# Fitting an antibody to a charged strand of carbonic anhydrase

The site on this Actinomycetes carbonic anhydrase posed a mixed chemical problem. Along a strand and the tail that follows it, charged side chains alternate with hydrophobic ones, so a binder had to accommodate both signs of charge, nonpolar surface and exposed backbone within a short stretch. None of these antibodies was made or assayed; all structures and binding outcomes were computed.

Target: MPSIDRLLDEAAAGAPNAAPVAADPRFDPALATAVVTCMDARIDVFALLGLRIGDAHVLRNAGGVITQDTLRGLVISQRLMGTRTIVVVHHTGCGMTNRTEDVFREEVRRDTGMRPQWAGEFMARDREVEELRQCFRRLRAEPLLPHGDDVRGYLYDMEACELVRVRPE

Starting Fv: VH: EVQLVESGGGLVQPGGSLRLSCAASEFDLSDYEMSWVRQAPGKGLEWVSVIEIKTTFSYADSVKGRFTISRDSSKNTLYLQMNSLRAEDTAVYYCARASDTEGFDYWGQGTLVTVSS VL: DIQMTQPPSPLFASVGDRVTITCRASQSVSNYLAWYQQKPGKAPKLLIYKASSLQSGVPSRFSGSGSETEFTLTISSLQPDDFATYYCQQYLIQRATFGQGTKVEIK

A model of the two together, with the target as the first chain:
């Protein structure tokens, strides 16, 4: 069972999976695309979407939702690095559906003595399509995005290995 | 004018296999969402499967594991490989094109599949 | 999956009647709702897309309304050519689902 320490030592010794970065100074993703998805360790975003290195920005968080940090990343992606299309991928069996935000904040408060002040919500069980549609609404309503209306949404069924498109409003 | 022409239907025994074809003309089917939709005699429409790009496809639960959707862009043709056929698979099978805005805007004439002993 | 429900068939009507067919979705489909007409032995024909937009070549006596979970197809003055079965269908997600159909028959 490899540990992170072993992997980091091996990387420092010879970066065995590294490919040379082209001398071209351009940083723009080749597909002009940013992907937002869940941080779930079972998701290989590049394999799932058929992406090659350099094709897209990939942003991940708890649940694949549109947070303030996600928005800032997308604004940078579109305004500075030429992306236009946003792809949001949610998945079945997401760990963000197993309690409410209020319950989670109270658990943290009990343990630390401090109530979290972040803006956030756990996702509703069995409402994956509606959760994606809320992401579309959030992005479309964001005036700081030049292209908040070019959004593609997908639900990844982890058991069936099916990627199913959900249309925006 | 856009046309979709299905073929490959026929009579087959339970447990048998059949491959349906849908030839497209006047558009490149690789650029569109394509579906198979079936209709059992005297019944309503039932979606069967969809393909849009090589990594985006899905199947109705009733056919999952038995049917495979595919396409050959060099022939501009959509396929449905049907294995382990059952009597309840008896239906007219349509291929249909969709867009993001219009639903299924073009349909073929359908091809009849009959699964009978 | 999103279930689509139409009223029981058949719906009996006479030429000239205003005919209304309803469709209910088990969850919101926004306005991604299409209506199809089908005659015996023929493929379905798209009538209405995006809940209320009339497909090219479809007579103006057909109209659609509704959003989210409740939708209506209306034929303002039924013509002999309109005796057929009508299906609603959601296309919010690629796993399309149809209502069971409503057959309009002569009274």
């Amino acid at each position: 069972m490899p540990s992170i320490d072993r992997l980091l030592d091996e990387a420092a010794a010879g970066a065995p999976n590294a490919a040379p970065v082209a001398a071209d100074p351009r940083f723009d993703p080749a597909l002009a695309t940013a992907v937002v998805t869940c941080m779930d360790a079972r998701i290989d975003v590049f394999a799932l979407l058929g992406l090659r290195i350099g094709d897209a920005h990939v942003l991940r968080n708890a649940g694949g939702v549109i947070t303030q940090d996600t928005l800032r990343g997308l604004v940078i992606s579109q305004r500075l690095m030429g992306t236009r299309t946003i792809v949001v991928v949610h998945h079945t069996g997401c760990g963000m559906t197993n309690r409410t935000e209020d319950v989670f904040r109270e658990e943290v408060r009990r343990d630390t003595g401090m109530r979290p002040q972040w803006a956030g919500e756990f996702m509703a069980r069995d409402r994956e399509v509606e959760e994606l549609r809320q992401c579309f609404r959030r992005l479309r309503a964001e005036p700081l995005l030049p292209h908040g209306d070019d959004v593609r949404g997908y639900l990844y069924d982890m058991e069936a290995c099916e990627l199913v498109r959900v249309r925006p409003e | 004018e856009v046309q979709l022409v299905e073929s490959g239907g026929g009579l087959v025994q339970p447990g048998g296999s059949l491959r349906l074809s849908c030839a497209a003309s006047e558009f490149d089917l690789s650029d569109y969402e394509m579906s198979w939709v079936r209709q059992a005699p005297g019944k309503g429409l039932e979606w069967v499967s969809v393909i849009e790009i090589k990594t985006t496809f899905s199947y109705a639960d009733s056919v999952k594991g038995r049917f495979t959707i595919s396409r050959d862009s060099s022939k501009n043709t959509l396929y449905l490989q049907m294995n382990s056929l059952r009597a309840e698979d008896t239906a007219v099978y349509y291929c249909a094109r969709a867009s993001d805005t219009e639903g299924f805007d073009y349909w073929g004439q359908g091809t009849l599949v009959t699964v009978s002993s | 999956d999103i279930q689509m429900t139409q009223p029981p068939s058949p719906l009996f009507a006479s030429v000239g009647d205003r005919v209304t067919i309803t469709c209910r979705a088990s969850q919101s489909v926004s306005n991604y709702l299409a209506w199809y007409q089908q005659k015996p032995g023929k493929a379905p024909k798209l009538l209405i897309y995006k809940a209320s937009s009339l497909q090219s070549g479809v007579p103006s006596r057909f109209s659609g309304s509704g959003s989210e979970t409740e939708f209506t197809l209306t034929i303002s003055s039924l013509q002999p050519d309109d005796f057929a079965t009508y299906y609603c269908q959601q296309y919010l997600i690629q796993r399309a689902t149809f209502g069971q159909g409503t057959k309009v028959e002569i009274k």

Numbering runs sequentially along each chain, not by an antibody scheme. Binder residues are marked VH or VL, and unmarked residues belong to the target.

In the starting model, CDR-L3 paired its backbone with Arg165 and Arg167, while VH Glu33, VH Glu52 and VH Asp100 supplied their counter-charges. VH Lys64 and VL Arg95 formed salt bridges with Glu162.

## VH Asp100→Glu and VL Leu92→Tyr

When binding was evaluated, this pair was predicted to weaken it relative to the start. VH Asp100 had bridged Arg165 and Arg167, and VL Leu92 had rested against Arg133. Both replacements are larger and may have crowded the site, but the candidate could not be placed reliably, and it was dropped.

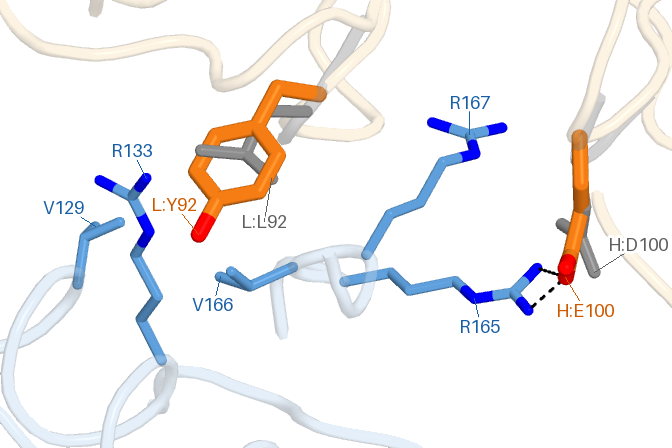
VL Leu92→Tyr and VH Asp100→Glu near Arg133, Arg165 and Arg167, with old side chains gray, new ones orange and target residues blue. In every panel, a dashed line is a polar contact in that particular model; some don't hold up in repeat predictions, and the text doesn't count them.

## VL Tyr32→Asp and VL Leu92→Tyr

Against the start, predicted binding was far worse. VL Tyr32 had lain against Arg167 and Pro168, a surface that aspartate probably could not cover despite its complementary charge. No dependable pose emerged to separate the two effects.

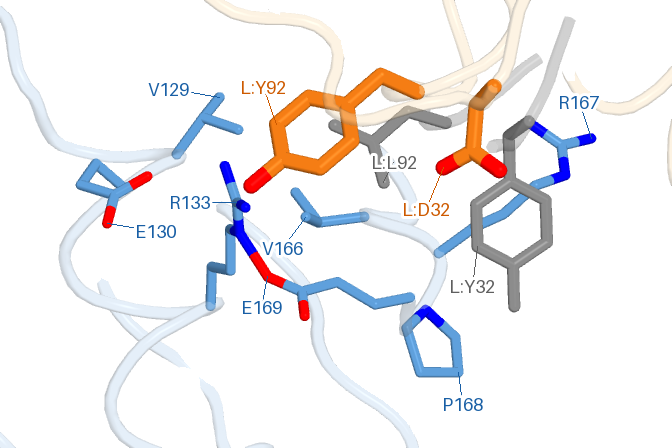
VL Leu92→Tyr and VL Tyr32→Asp near Arg133, Arg167 and Pro168.

## VH Asp100→Asn, VL Tyr32→Lys and VL Tyr91→Ala

The prediction placed this candidate far below the start. Its geometry was uncertain, but around Arg167 it removed an acid and two rings and added a positive charge, plausibly costing both attraction and packing.

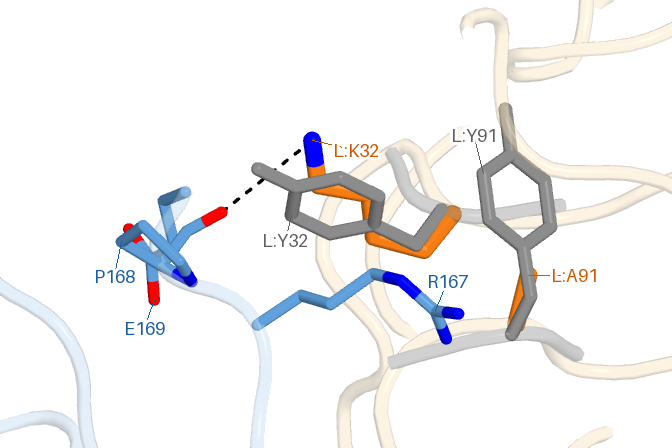
VL Tyr32→Lys and VL Tyr91→Ala beside Arg167, Pro168 and Glu169.

## VH Thr55→Val

This mutation helped predicted binding and gave the best design so far. The threonine had grazed Leu48 and Leu163; valine also brushed Leu49 and Gly50. Elsewhere, VH Thr56 settled against Leu163 and VH Lys64 against Ala160. Exchanging a hydroxyl for a methyl probably suited this leucine-rich patch.

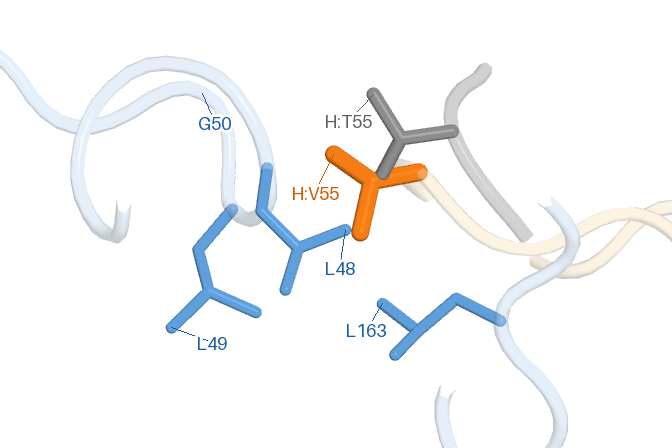
VH Thr55→Val beside Leu48, Leu49, Gly50 and Leu163.

## VL Tyr32→Gly and VL Leu92→Ala

Compared with the best design so far, computed binding was much worse, with no trustworthy pose. The truncations removed side chains that had covered Arg133, Arg167 and Pro168, suggesting that backbone pairing needed packing around it.

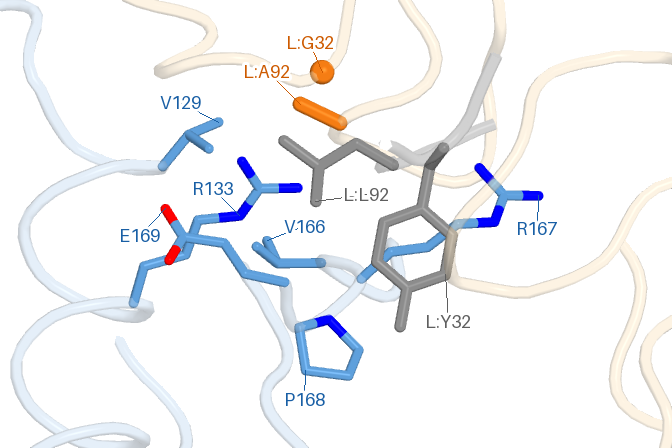
VL Leu92→Ala and VL Tyr32→Gly near Arg133, Arg167 and Pro168.

## VL Ser30→Gly and VL Tyr32→Phe

Modelling put this pair above the best design so far, and both were kept. VL Phe32 gave up the tyrosine's hydrogen bond to the Pro168 backbone but extended its packing from Arg167 and Pro168 to Glu169. VL Gly30 lost a faint touch on Glu169, and VL Leu92 reached Val129. The tyrosine hydroxyl appeared dispensable.

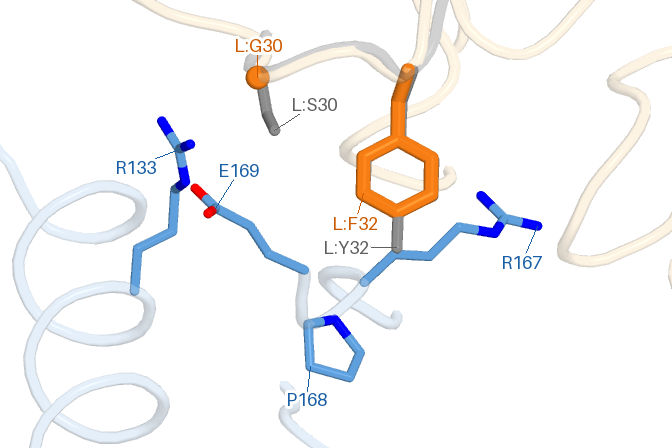
VL Tyr32→Phe and VL Ser30→Gly near Arg133, Arg167, Pro168 and Glu169.

## VH Phe57→Ile, VH Ala98→Met and VL Asn31→Ser

Together these improved predicted binding and were carried forward. From positions that had lacked steady contact, VH Met98 leaned on Arg167 and VL Ser31 hydrogen-bonded through its backbone to Glu169. VH Lys64 also bonded to the Ala160 backbone. These gains apparently outweighed losses at VH position 57, where packing on Glu162 and a backbone bond with Leu163 faded to glancing contacts.

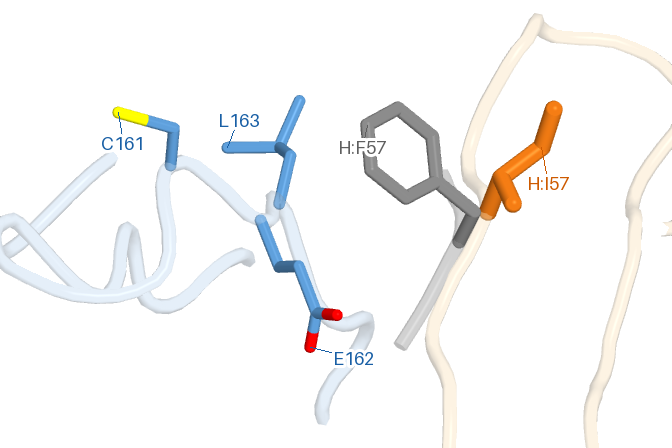
VH Phe57→Ile beside Cys161, Glu162 and Leu163.

## VH Asp100→Phe, VL Gly30→Arg and VL Tyr91→Thr

Relative to the best design so far, expected binding was far worse. The mutations removed an acid serving Arg165 and Arg167, took a ring from Arg167 and put a cation near Arg133. Any could have hurt, and the pose was too uncertain to say which.

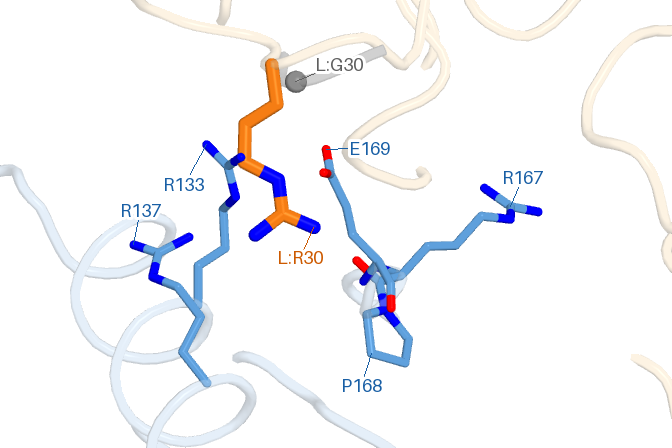
VL Gly30→Arg, laid onto the earlier design's pose, near Arg133, Arg137 and Glu169.

## VH Glu33→Gln, VH Tyr59→Phe and VL Leu92→Ile

This candidate fell far below the best design so far in predicted binding and had no reliable placement. Neutralizing VH Glu33 would forfeit its salt bridges to Arg165 and Arg167, while a β-branched VL Ile92 might disturb backbone pairing with Arg167. VH Tyr59 had bonded to Glu162 through its backbone, which phenylalanine could in principle still do.

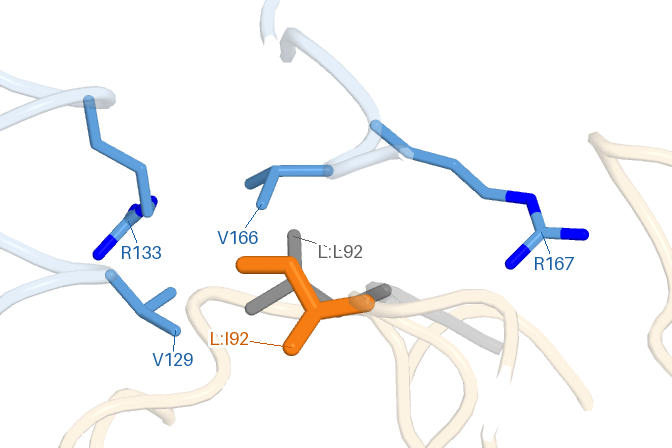
VL Leu92→Ile near Val129, Arg133, Val166 and Arg167.

## VL Ile93→Thr and VL Gln94→Asn

These neither helped nor hurt computed binding and were not retained. VL Thr93 only skimmed Val129 and Val166, where isoleucine had packed, and VL Tyr91 lost its packing on Arg167. VL Asn94 kept the hydrogen bonds to the Arg165 backbone and added contact with Val164, perhaps compensating.

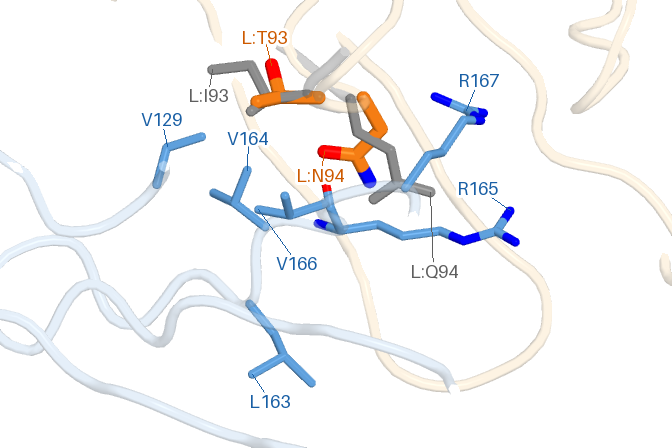
VL Gln94→Asn and VL Ile93→Thr near Val129, Val164, Arg165 and Val166.

## VH Thr56→Gly, VL Ser28→Arg and VL Tyr91→Arg

Against the best design so far, the prediction was much worse. VL Ser28 had contacted Arg133 and VL Tyr91 had contacted Arg167, so both new arginines risked repulsion. Glycine also removed the side chain lying on Tyr154 and Leu163. Without a credible pose, these explanations remained inferences.

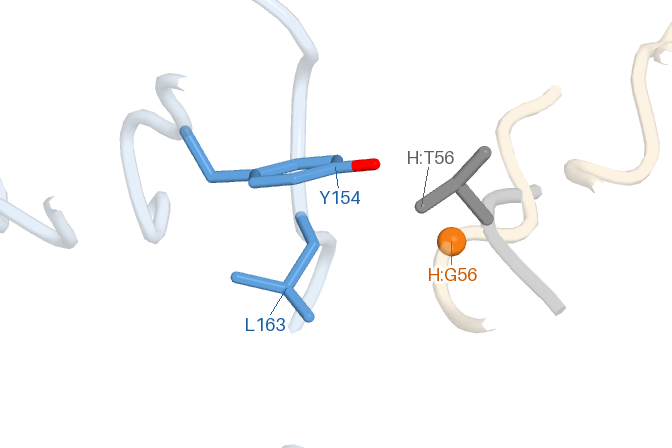
VH Thr56→Gly beside Tyr154 and Leu163.

## VL Ser31→Lys, VL Phe32→His and VL Leu92→Pro

Modelling ranked this candidate far below the best design so far and left its geometry unresolved. Proline lacks an amide hydrogen and constrains the loop, which may have spoiled pairing with Arg167. Histidine offered the target's tail a smaller, more polar ring, and lysine near Glu169 did not rescue the combination.

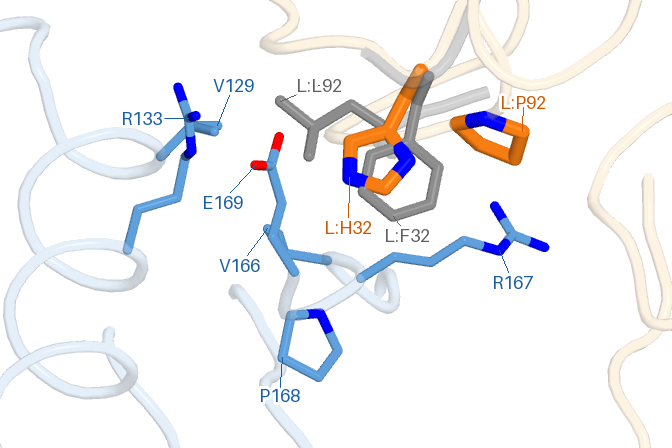
VL Leu92→Pro and VL Phe32→His, laid onto the earlier design's pose, near Arg133, Arg167 and Pro168.

## VL Val29→Ile and VL Ile93→Thr

Predicted binding was essentially unchanged, so the pair was set aside. VL Ile29 just reached Arg133, while VL Thr93 kept Val129 but lost Val166. Threonine's branched shape may have preserved enough of the isoleucine's fit.

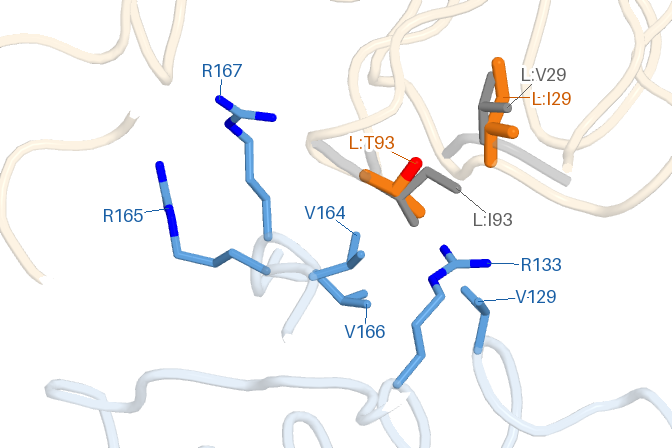
VL Ile93→Thr and VL Val29→Ile near Val129, Arg133 and Val166.

## VH Ser99→Asp, VL Val29→Ile and VL Gln94→Asn

Compared with the best design so far, computed binding was better, and all three were kept. The contacts did not explain it. VL Asn94 preserved the glutamine's interactions and VL Ile29 grazed Arg133, while VL Glu68 lost its salt bridge to Arg133 and VL Tyr91 its packing on Arg167. VH Asp99 made no steady contact, though it may have attracted the target's arginines from a distance.

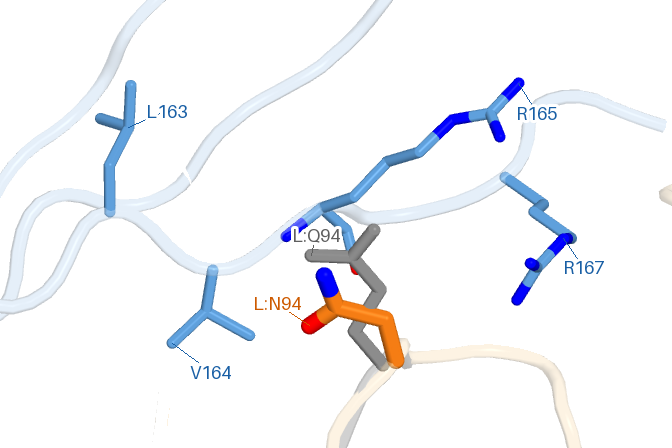
VL Gln94→Asn beside Val164, Arg165 and Arg167.

## VH Ile53→Ser and VH Thr56→Val

The prediction placed this pair above the best design so far, and it was adopted. VH Val56 covered Tyr154 and Leu163 as threonine had, with a nonpolar surface that probably suited them better. VH position 53 had no steady contact before or after, but neighbouring VH Glu52 gained a hydrogen bond to Tyr154. Either mutation could have been responsible.

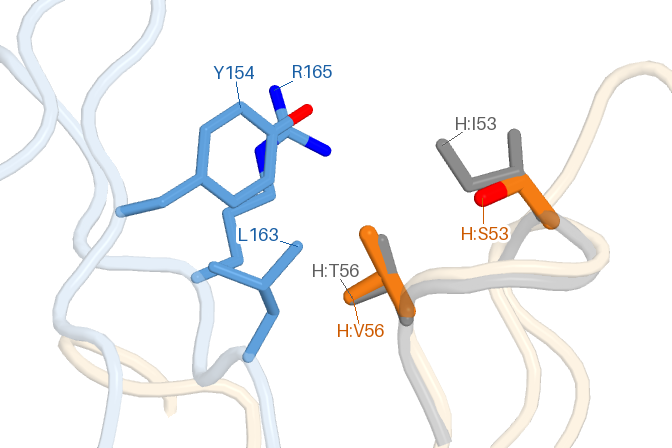
VH Thr56→Val and VH Ile53→Ser near Tyr154, Leu163 and Arg165.

## VH Ser58→Asp, VH Asp100→Arg and VL Arg95→Lys

These hurt predicted binding severely and were discarded. VH Asp58 put a negative charge beside Glu162, where serine had hydrogen-bonded, and VL Lys95 kept Val164 but lost the salt bridge to Glu162. VH Arg100 lost the bridges to Arg165 and Arg167. Hydrogen bonds from VH Tyr59 to Glu162 and VH Lys64 to Ala160 also disappeared. Charge matching seemed to fail at both ends of the site.

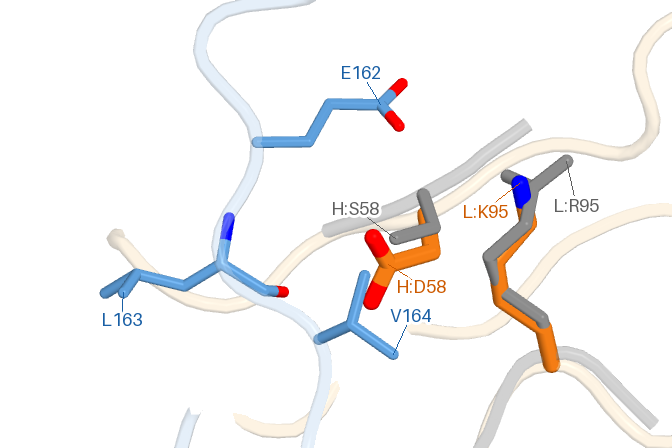
VH Ser58→Asp and VL Arg95→Lys beside Glu162, Leu163 and Val164.

## What the target favored

The best design overall was the candidate that added VH Ile53→Ser and VH Thr56→Val to the mutations already kept. It was predicted to bind far better than the start, with a confidently modelled interface.

Final Fv: VH: EVQLVESGGGLVQPGGSLRLSCAASEFDLSDYEMSWVRQAPGKGLEWVSVIESKVVISYADSVKGRFTISRDSSKNTLYLQMNSLRAEDTAVYYCARMDDTEGFDYWGQGTLVTVSS VL: DIQMTQPPSPLFASVGDRVTITCRASQSIGSFLAWYQQKPGKAPKLLIYKASSLQSGVPSRFSGSGSETEFTLTISSLQPDDFATYYCQQYLINRATFGQGTKVEIK

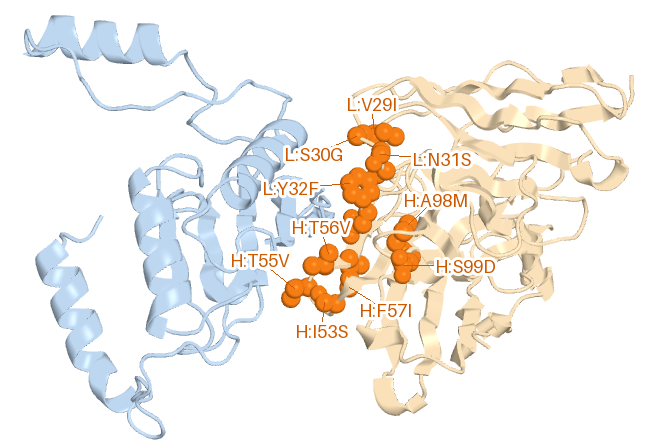
The final complex, with the target pale blue, the binder pale orange and side chains that differ from the start as orange spheres.

The predictions favored matching charge locally. Acids at VH 33, 52 and 100 served the Arg165 and Arg167 pair, whereas Glu162 took VH Lys64, VL Arg95 and a neutral hydrogen-bond donor at VH Ser58. Between them, the backbone of VL 91, 92 and 94 held the target's Arg165 and Arg167, with glutamine or asparagine acceptable at VL 94.

Around that polar core, they favored nonpolar cover: valines at VH 55 and 56 against Leu49, Tyr154 and Leu163, VH Met98 and VL Phe32 against Arg167, and VL Leu92 and VL Ile93 against Val129, though threonine was tolerated at VL 93. Only VH Thr55→Val was examined alone, so the other preferences rest on combinations.

They disfavored candidates that removed the acids facing the arginines, put like charges together, replaced VL Leu92 or VL Tyr91, or gave up the six-membered ring at VL 32.